# Mutating a nanobody against a bacterial CobQ/CobB/MinD/ParA domain protein

The target is a bacterial CobQ/CobB/MinD/ParA nucleotide binding domain-containing protein: MLILVGGEKGGSGKSCLAQNIAVHLKTSLNANILMVDCDPQRTTSDWIQARNEDESLPGINCIQLYGKIRKDLLSLEGGYDFVIVDCGGQDNLAMRAAMSVAKYVLIPLRPKRRDLKTLPHMEDMLSTCKMVNPKMVASFVITQCPALPSQVQRILDAKDVCRSFGLHVLDSVTFSRNIYDDSEESGRSVIEIEQDGKAAAEIAAIVDELFAIQQEDSHEFN

The starting binder is a nanobody (VHH): QVQLQESGGGLVQAGGSLRLSCAKSGRTSGLNTMGWFRQAPGKEREFVAAIISGIGFTNYADSVKGRFTILRDKGMNTAYLQMNSLEPEDTAVYYCAAGSVSAFNYPTYAFWGQGTQVTVSS

Folding the sequences together gives this model.
């Protein structure tokens, strides 16, 4: 199964989300995971390298792919329970290729105008890719949310903007937390840093909600 | 708030088949994992099978692999356990359970059914 964590705006937490989802699936399901890093800055590749140098952590396979990667992704999917593609907007060919084969597409957005301005273009891309990949389930998730109760309306407004374009957005969010920065620096997931912490619970809730989106192929194995 | 109702238990001859059903109701949001457990007299409750309803990802105990199949409906509120080639050692009370994705490989299921008796005669 292929999961794309994608988006056009840098700094929305795309790589962090992909890395934490990968570890959550590996540990919860005992799943065989491949991460595909499409970012020329190698954020996920470097994170996996740091992780694999730590003998106390279970290793995760990672490869780098750029551009016209559709055939590569199809050939890799059969070897793993999950293929998690971390792809930014700077490589639109790779992102469209991943959308053309993905089961799930998860797009993080901060509750900020600069992030929300990407929605018209993302809607067009998702609509086009849905025509060639009807099984695709796409959702947005609001990330790096402010924790102060007085700022809850910014989170709700961001979700409403997504819905105004006819786009699905998760109820679950991530809040701005230092542990996500610590995770990015260490090759460890937030679950491995603090198993029962609030950040671990946020990742778990995102995965539960994503997998609960209704789909017609859910009965193919009777 | 969440209710699980097992059905389909009964008496069956060795080599026969039986299908158990578990319907979940109430506030079921976030309960993607459905599992089956069993407890024979004088033994501890043991894992049988689990499925993540949204994606169809499954796991089975070694003792039932190839004989039992966990299934789901499109509504995601019912799980089934198809039991084929039944043996007397399969005699137990069968329990349905529901939880998050995190429960899939662990006994951390939040909700449990009342159980249904399965008896396999020789």
């Amino acid at each position: 199964m292929l999961i794309l964590v994608g988006g056009e705006k840098g700094g929305s937490g795309k790589s962090c989300l992909a890395q934490n989802i990968a570890v959550h699936l590996k540990t919860s399901l005992n799943a065989n995971i491949l991460m595909v890093d499409c970012d020329p800055q190698r954020t996920t590749s470097d994170w996996i390298q740091a992780r694999n140098e730590d003998e106390s952590l279970p290793g995760i396979n990672c490869i780098q792919l750029y551009g016209k990667i559709r055939k590569d992704l199809l050939s890799l999917e059969g070897g793993y329970d999950f293929v998690i593609v971390d792809c930014g907007g700077q490589d639109n060919l790779a992102m469209r290729a991943a959308m053309s084969v993905a089961k799930y597409v998860l797009i993080p957005l901060r509750p900020k105008r600069r992030d929300l301005k990407t929605l018209p273009h993302m809607e067009d891309m998702l609509s086009t890719c849905k025509m060639v990949n009807p099984k695709m389930v796409a959702s947005f998730v609001i990330t790096q949310c402010p924790a102060l109760p007085s700022q809850v309306q910014r989170i709700l407004d961001a979700k409403d903007v997504c819905r105004s374009f006819g786009l699905h957005v998760l109820d679950s969010v991530t809040f701005s937390r230092n542990i996500y920065d610590d995770s990015e620096e260490s090759g460890r997931s937030v679950i491995e840093i603090e198993q029962d912490g609030k950040a671990a619970a946020e990742i778990a809730a995102i995965v539960d909600e994503l997998f609960a989106i209704q789909q017609e192929d859910s009965h193919e194995f009777n | 708030q969440v209710q699980l109702q097992e059905s389909g238990g009964g008496l069956v001859q060795a080599g026969g088949s039986l299908r158990l059903s578990c319907a979940k109701s109430g506030r079921t949001s976030g309960l993607n994992t459905m599992g089956w457990f069993r407890q024979a007299p004088g033994k501890e409750r043991e894992f049988v099978a689990a499925i993540i309803s949204g994606i169809g990802f499954t796991n089975y105990a070694d003792s039932v692999k190839g004989r039992f199949t966990i299934l789901r409906d499109k509504g995601m509120n019912t799980a089934y356990l198809q039991m084929n080639s039944l043996e007397p050692e399969d005699t137990a009370v069968y329990y349905c359970a529901a939880g998050s994705v995190s429960a899939f490989n662990y006994p951390t299921y939040a909700f449990w059914g009342q159980g249904t008796q399965v008896t396999v005669s020789s």

The site on the target draws on helices (H24, S28, L29, V207, D208, F211, A212), strands (M1, F82, Y104) and loops (N30, D81), so it mixes hydrophobic side chains with a few polar and acidic ones. Residues are numbered sequentially along each chain, without an antibody numbering scheme.

All structures and binding changes here are computed, and none is measured at the bench. Each mutant is made from and compared with the best design so far, called the reference.

## G30D + I55V + F104D

This triple mutant is strongly disfavored by the calculation. In the starting design, binder G30 in CDR1 grazes target D208, I55 in CDR2 sits against target M1, F82, Y104 and F211, and F104 in CDR3 rests on target L29.

The mutant has no reliable pose, so its contacts cannot be read. Shrinking one hydrophobic side chain, charging another and placing an acid near target D208 could each hurt. The starting design remains the reference.

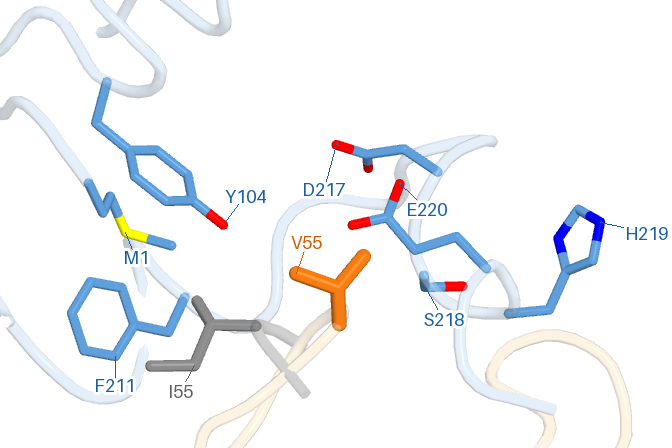
I55V laid onto the reference pose, with the old side chain gray, the new one orange and target residues, including M1, Y104 and F211, blue. Each close-up shows one of several predicted models, with close polar atoms joined by dashes; some don't hold up in repeat predictions, and the text doesn't count them.

## F104P

Predicted affinity falls steeply with F104P alone, and the mutation is dropped. Where the phenylalanine lies against target L29, the proline mutant cannot be placed with confidence. Proline both removes the aromatic ring and restricts the backbone, and either could upset CDR3.

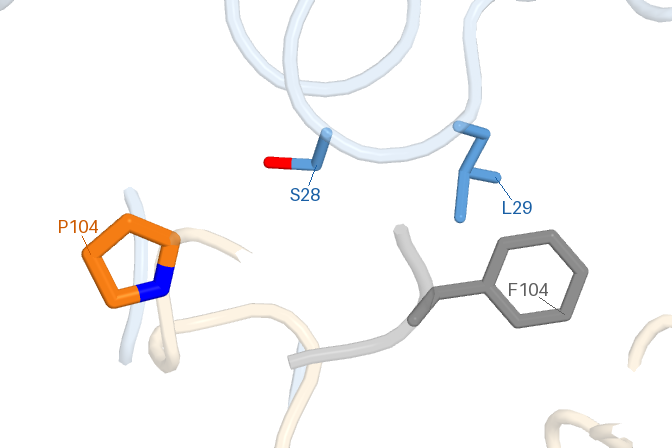
F104P laid onto the reference pose beside target S28 and L29.

## N32V

The modelled interaction gets stronger with N32V. This CDR1 asparagine touches target D208 and hydrogen bonds to its backbone. Valine gives up that bond and instead meets target F211 and A212, while binder V101 also gains contact with F211. Nonpolar contact seems to be worth more on this helix than the lost hydrogen bond. The N32V mutant becomes the reference.

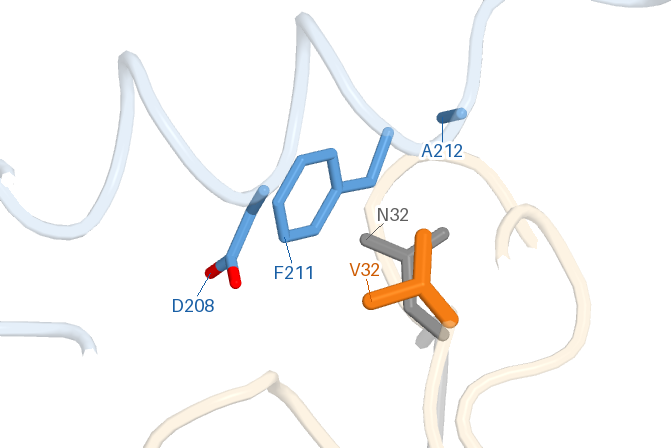
N32V with target D208, F211 and A212.

## F57V

F57V makes the modelled interaction much weaker and is not kept. The CDR2 phenylalanine spans target L29, D81 and F82, whereas valine holds no consistent contact. Both residues are hydrophobic, so the likely problem is that valine lacks the ring's reach and breadth.

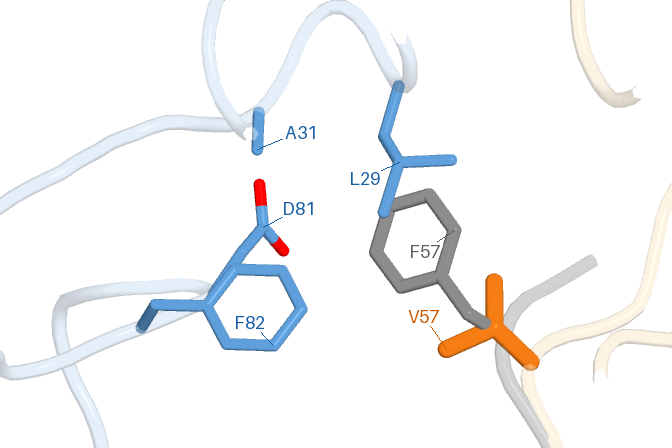
F57V with target L29, D81 and F82.

## S100A

Predicted affinity falls with S100A, so the reference keeps its serine. Either residue at this CDR3 position only brushes target D208, and the contacts do not explain the loss.

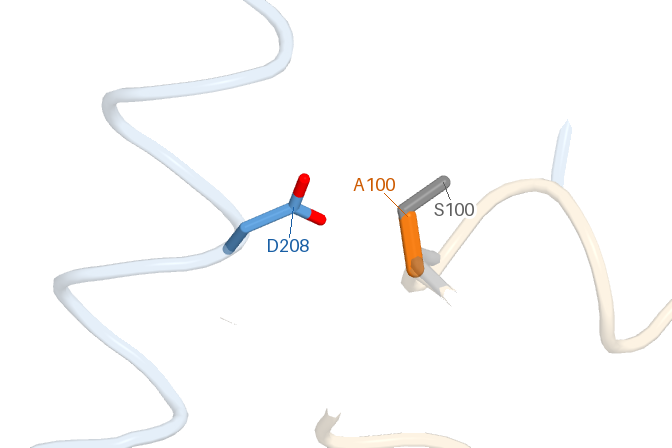
S100A beside target D208.

## S29F + V32N + N105T

The calculation strongly disfavors this combination. Binder S29 in CDR1 has no lasting contact, and its replacement reaches target E209 and A212. Reverting binder position 32 trades contact with target F211 and A212 for the earlier hydrogen bond to the D208 backbone. In CDR3, T105 keeps the asparagine's bond to the backbone of target S28 and adds contact with target S28 and L29.

New contacts evidently do not guarantee a better prediction. Undoing N32V probably contributes, although the other mutations may share the blame. None is carried forward.

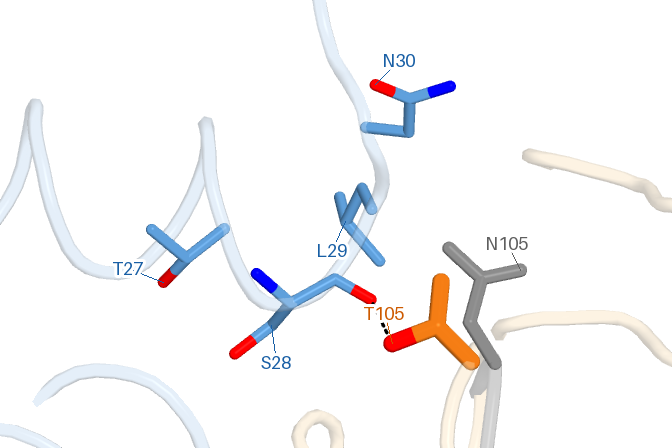
N105T with target T27, S28, L29 and N30.

## G56P

Predicted affinity is essentially unchanged by G56P. The CDR2 glycine skims target N222, and proline skims target M1 instead. Elsewhere, binder M76 meets target Q215 and binder S102 hydrogen bonds to target S28, while binder I55 loses target Y104. These changes may cancel out, and the reference stays as it is.

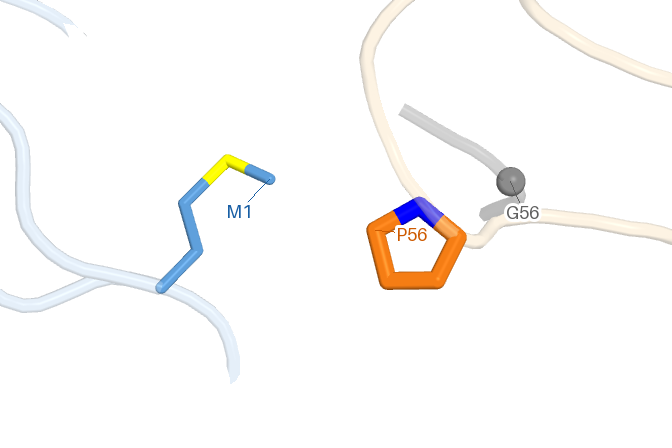
G56P beside target M1.

## I55V + S100N + F104L

Together, these mutations greatly weaken the modelled interaction. Binder V55 still touches target M1 and F211 but loses the isoleucine's contacts with target F82 and Y104. Binder N100 stays at the fringe of target D208, and L104 lies on target L29 as phenylalanine does. The pose also shifts, and binder M76 leaves target A212.

Poorer filling of the aromatic patch by valine is a plausible cause, but it is not tested alone. The set is discarded.

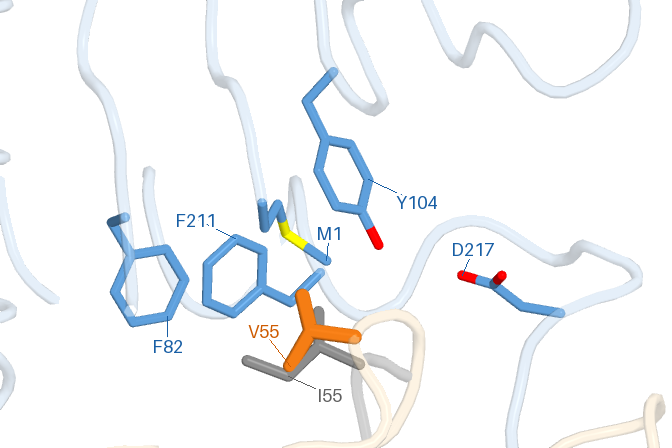
I55V with target M1, F82, Y104 and F211.

## F104I

F104I is heavily disfavored by the calculation and is also dropped. The ring's firm contact with target L29 gives way to glancing contacts with S28 and L29. Binder I52 loses target L29 as well, and I55 loses target Y104.

The framework picks up new interactions: a salt bridge from binder R72 to target D217, and contacts from binder M76 and Y80 to target Q215 and F221, respectively. They do not make up the loss, which suggests that binder F104 helps seat the neighboring loop as well as its own.

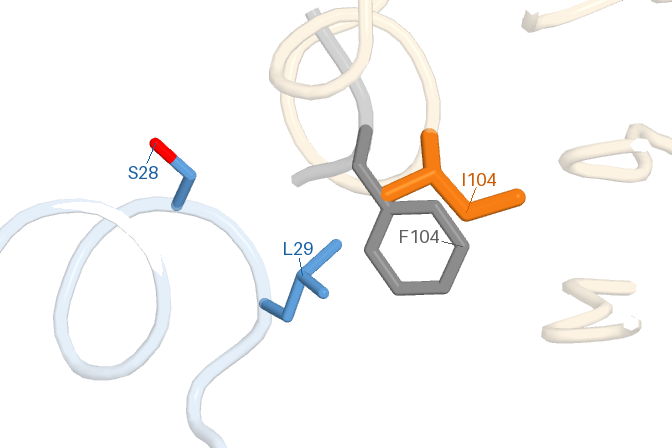
F104I with target S28 and L29.

## G56D

The modelled interaction holds about level with G56D. Glycine's faint contact with target N222 disappears, and aspartate finds no regular partner. With proline also tolerated, binder position 56 appears to contribute little. The reference still carries only N32V.

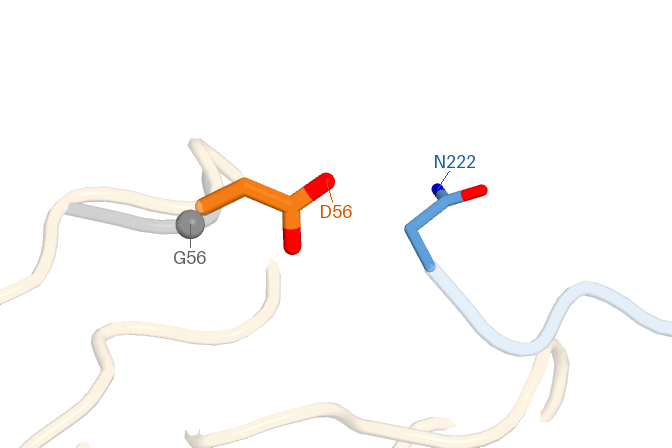
G56D with target N222.

## V101G

Predicted affinity drops sharply with V101G, so valine stays. This CDR3 residue touches target L29, V207 and F211 while its backbone hydrogen bonds to target D208. The glycine mutant yields no trustworthy pose. Glycine could in principle make the same backbone bond, so the loss probably reflects the missing side chain, a more flexible loop, or both.

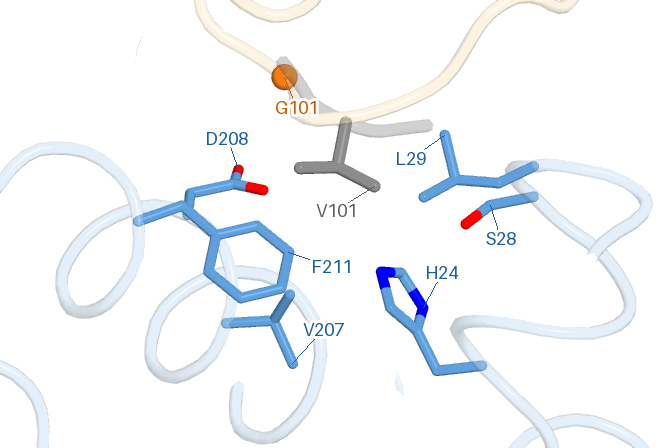
V101G with target residues including L29, V207, D208 and F211.

## I52V + S100A + N105Y

This triple mutant is favored by the calculation. In CDR2, V52 preserves the isoleucine's contact with target L29, and binder position 100 remains marginal to target D208. The clearest change is at binder position 105: asparagine hydrogen bonds to the backbone of target S28, whereas tyrosine lies across target S28, L29 and N30 and bonds to the L29 backbone. Binder M76 loses contact with target A212.

Tyrosine, which pairs a broad ring with a polar group, is a plausible source of the gain, especially as S100A alone is disfavored. No mutant isolates it, however. All three mutations enter the reference.

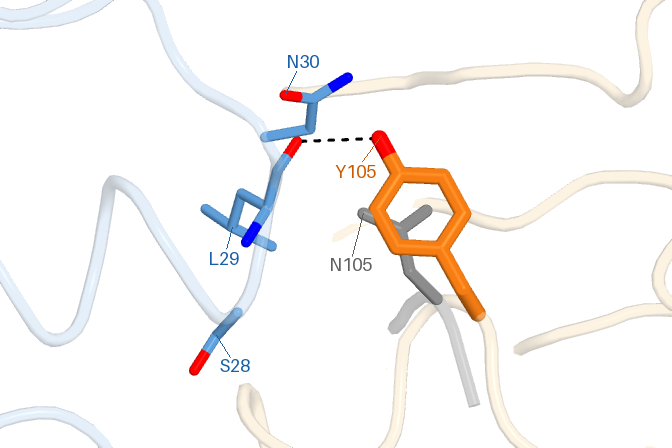
N105Y with target S28, L29 and N30.

## G54Y + A100T + F104L

The modelled interaction becomes far weaker with this set, and it is not retained. In the reference, G54 in CDR2 lightly touches target K103, Y104 and F211, binder A100 grazes target D208, and binder F104 covers target L29. The mutant has no dependable pose to compare. Tyrosine may be too bulky for the glycine's place, and the ring at binder position 104 is gone again, but the effects cannot be separated.

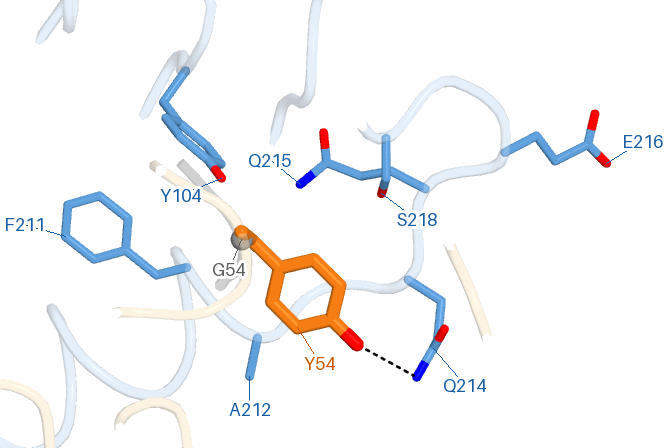
G54Y laid onto the reference pose near target residues including Y104, F211 and A212.

## S53L

Predicted affinity rises with S53L, which joins the reference. Neither serine nor leucine at this CDR2 position keeps a contact with the target, and binder V32 loses its contact with target F211. The contacts therefore do not explain the gain, and an effect on loop shape is only a guess.

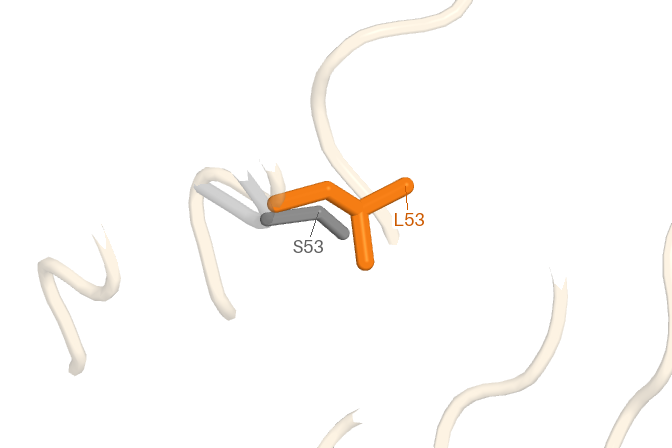
S53L, with no target residue close enough to be drawn.

## The final design: N32V + I52V + S53L + S100A + N105Y

The best design overall, strongly favored by the calculation over the start and with a confidently predicted interface, is: QVQLQESGGGLVQAGGSLRLSCAKSGRTSGLVTMGWFRQAPGKEREFVAAIVLGIGFTNYADSVKGRFTILRDKGMNTAYLQMNSLEPEDTAVYYCAAGAVSAFYYPTYAFWGQGTQVTVSS

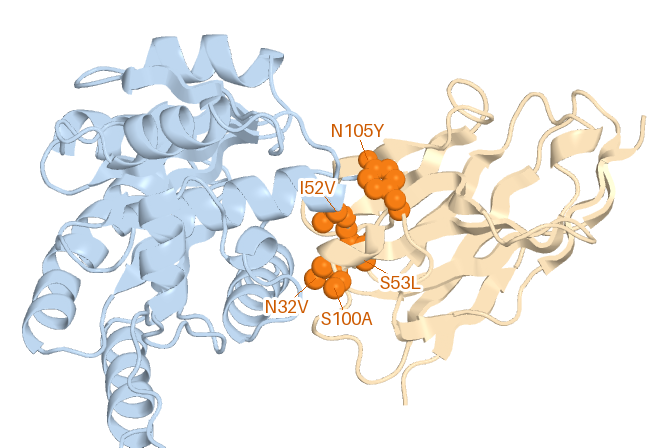
The final complex, with the target pale blue, the binder pale orange and the side chains that differ from the start as orange spheres.

## What this target wants

The predictions favor hydrophobic coverage of target L29 and of the patch formed by target M1, F82, Y104 and F211. Binder V52, F57, F104 and Y105 gather around L29, and I55 covers the patch. Binder V101 links the two areas and adds a backbone hydrogen bond to target D208.

Shape appears to matter as much as hydrophobicity. On the binder, the calculation prefers phenylalanine at 57 and 104, valine over glycine at 101, and valine over asparagine at 32. Isoleucine at 55 and tyrosine at 105 also look suitable, though that evidence comes from combined mutations. Leucine is favored at 53 without a direct contact, and position 56 tolerates both proline and aspartate.

The main things to avoid are trimming binder F57 or V101 and replacing binder F104, since every mutant that does so has much lower predicted affinity. Extra contacts at the rim of the site do not rescue the modelled interaction when this core is disturbed.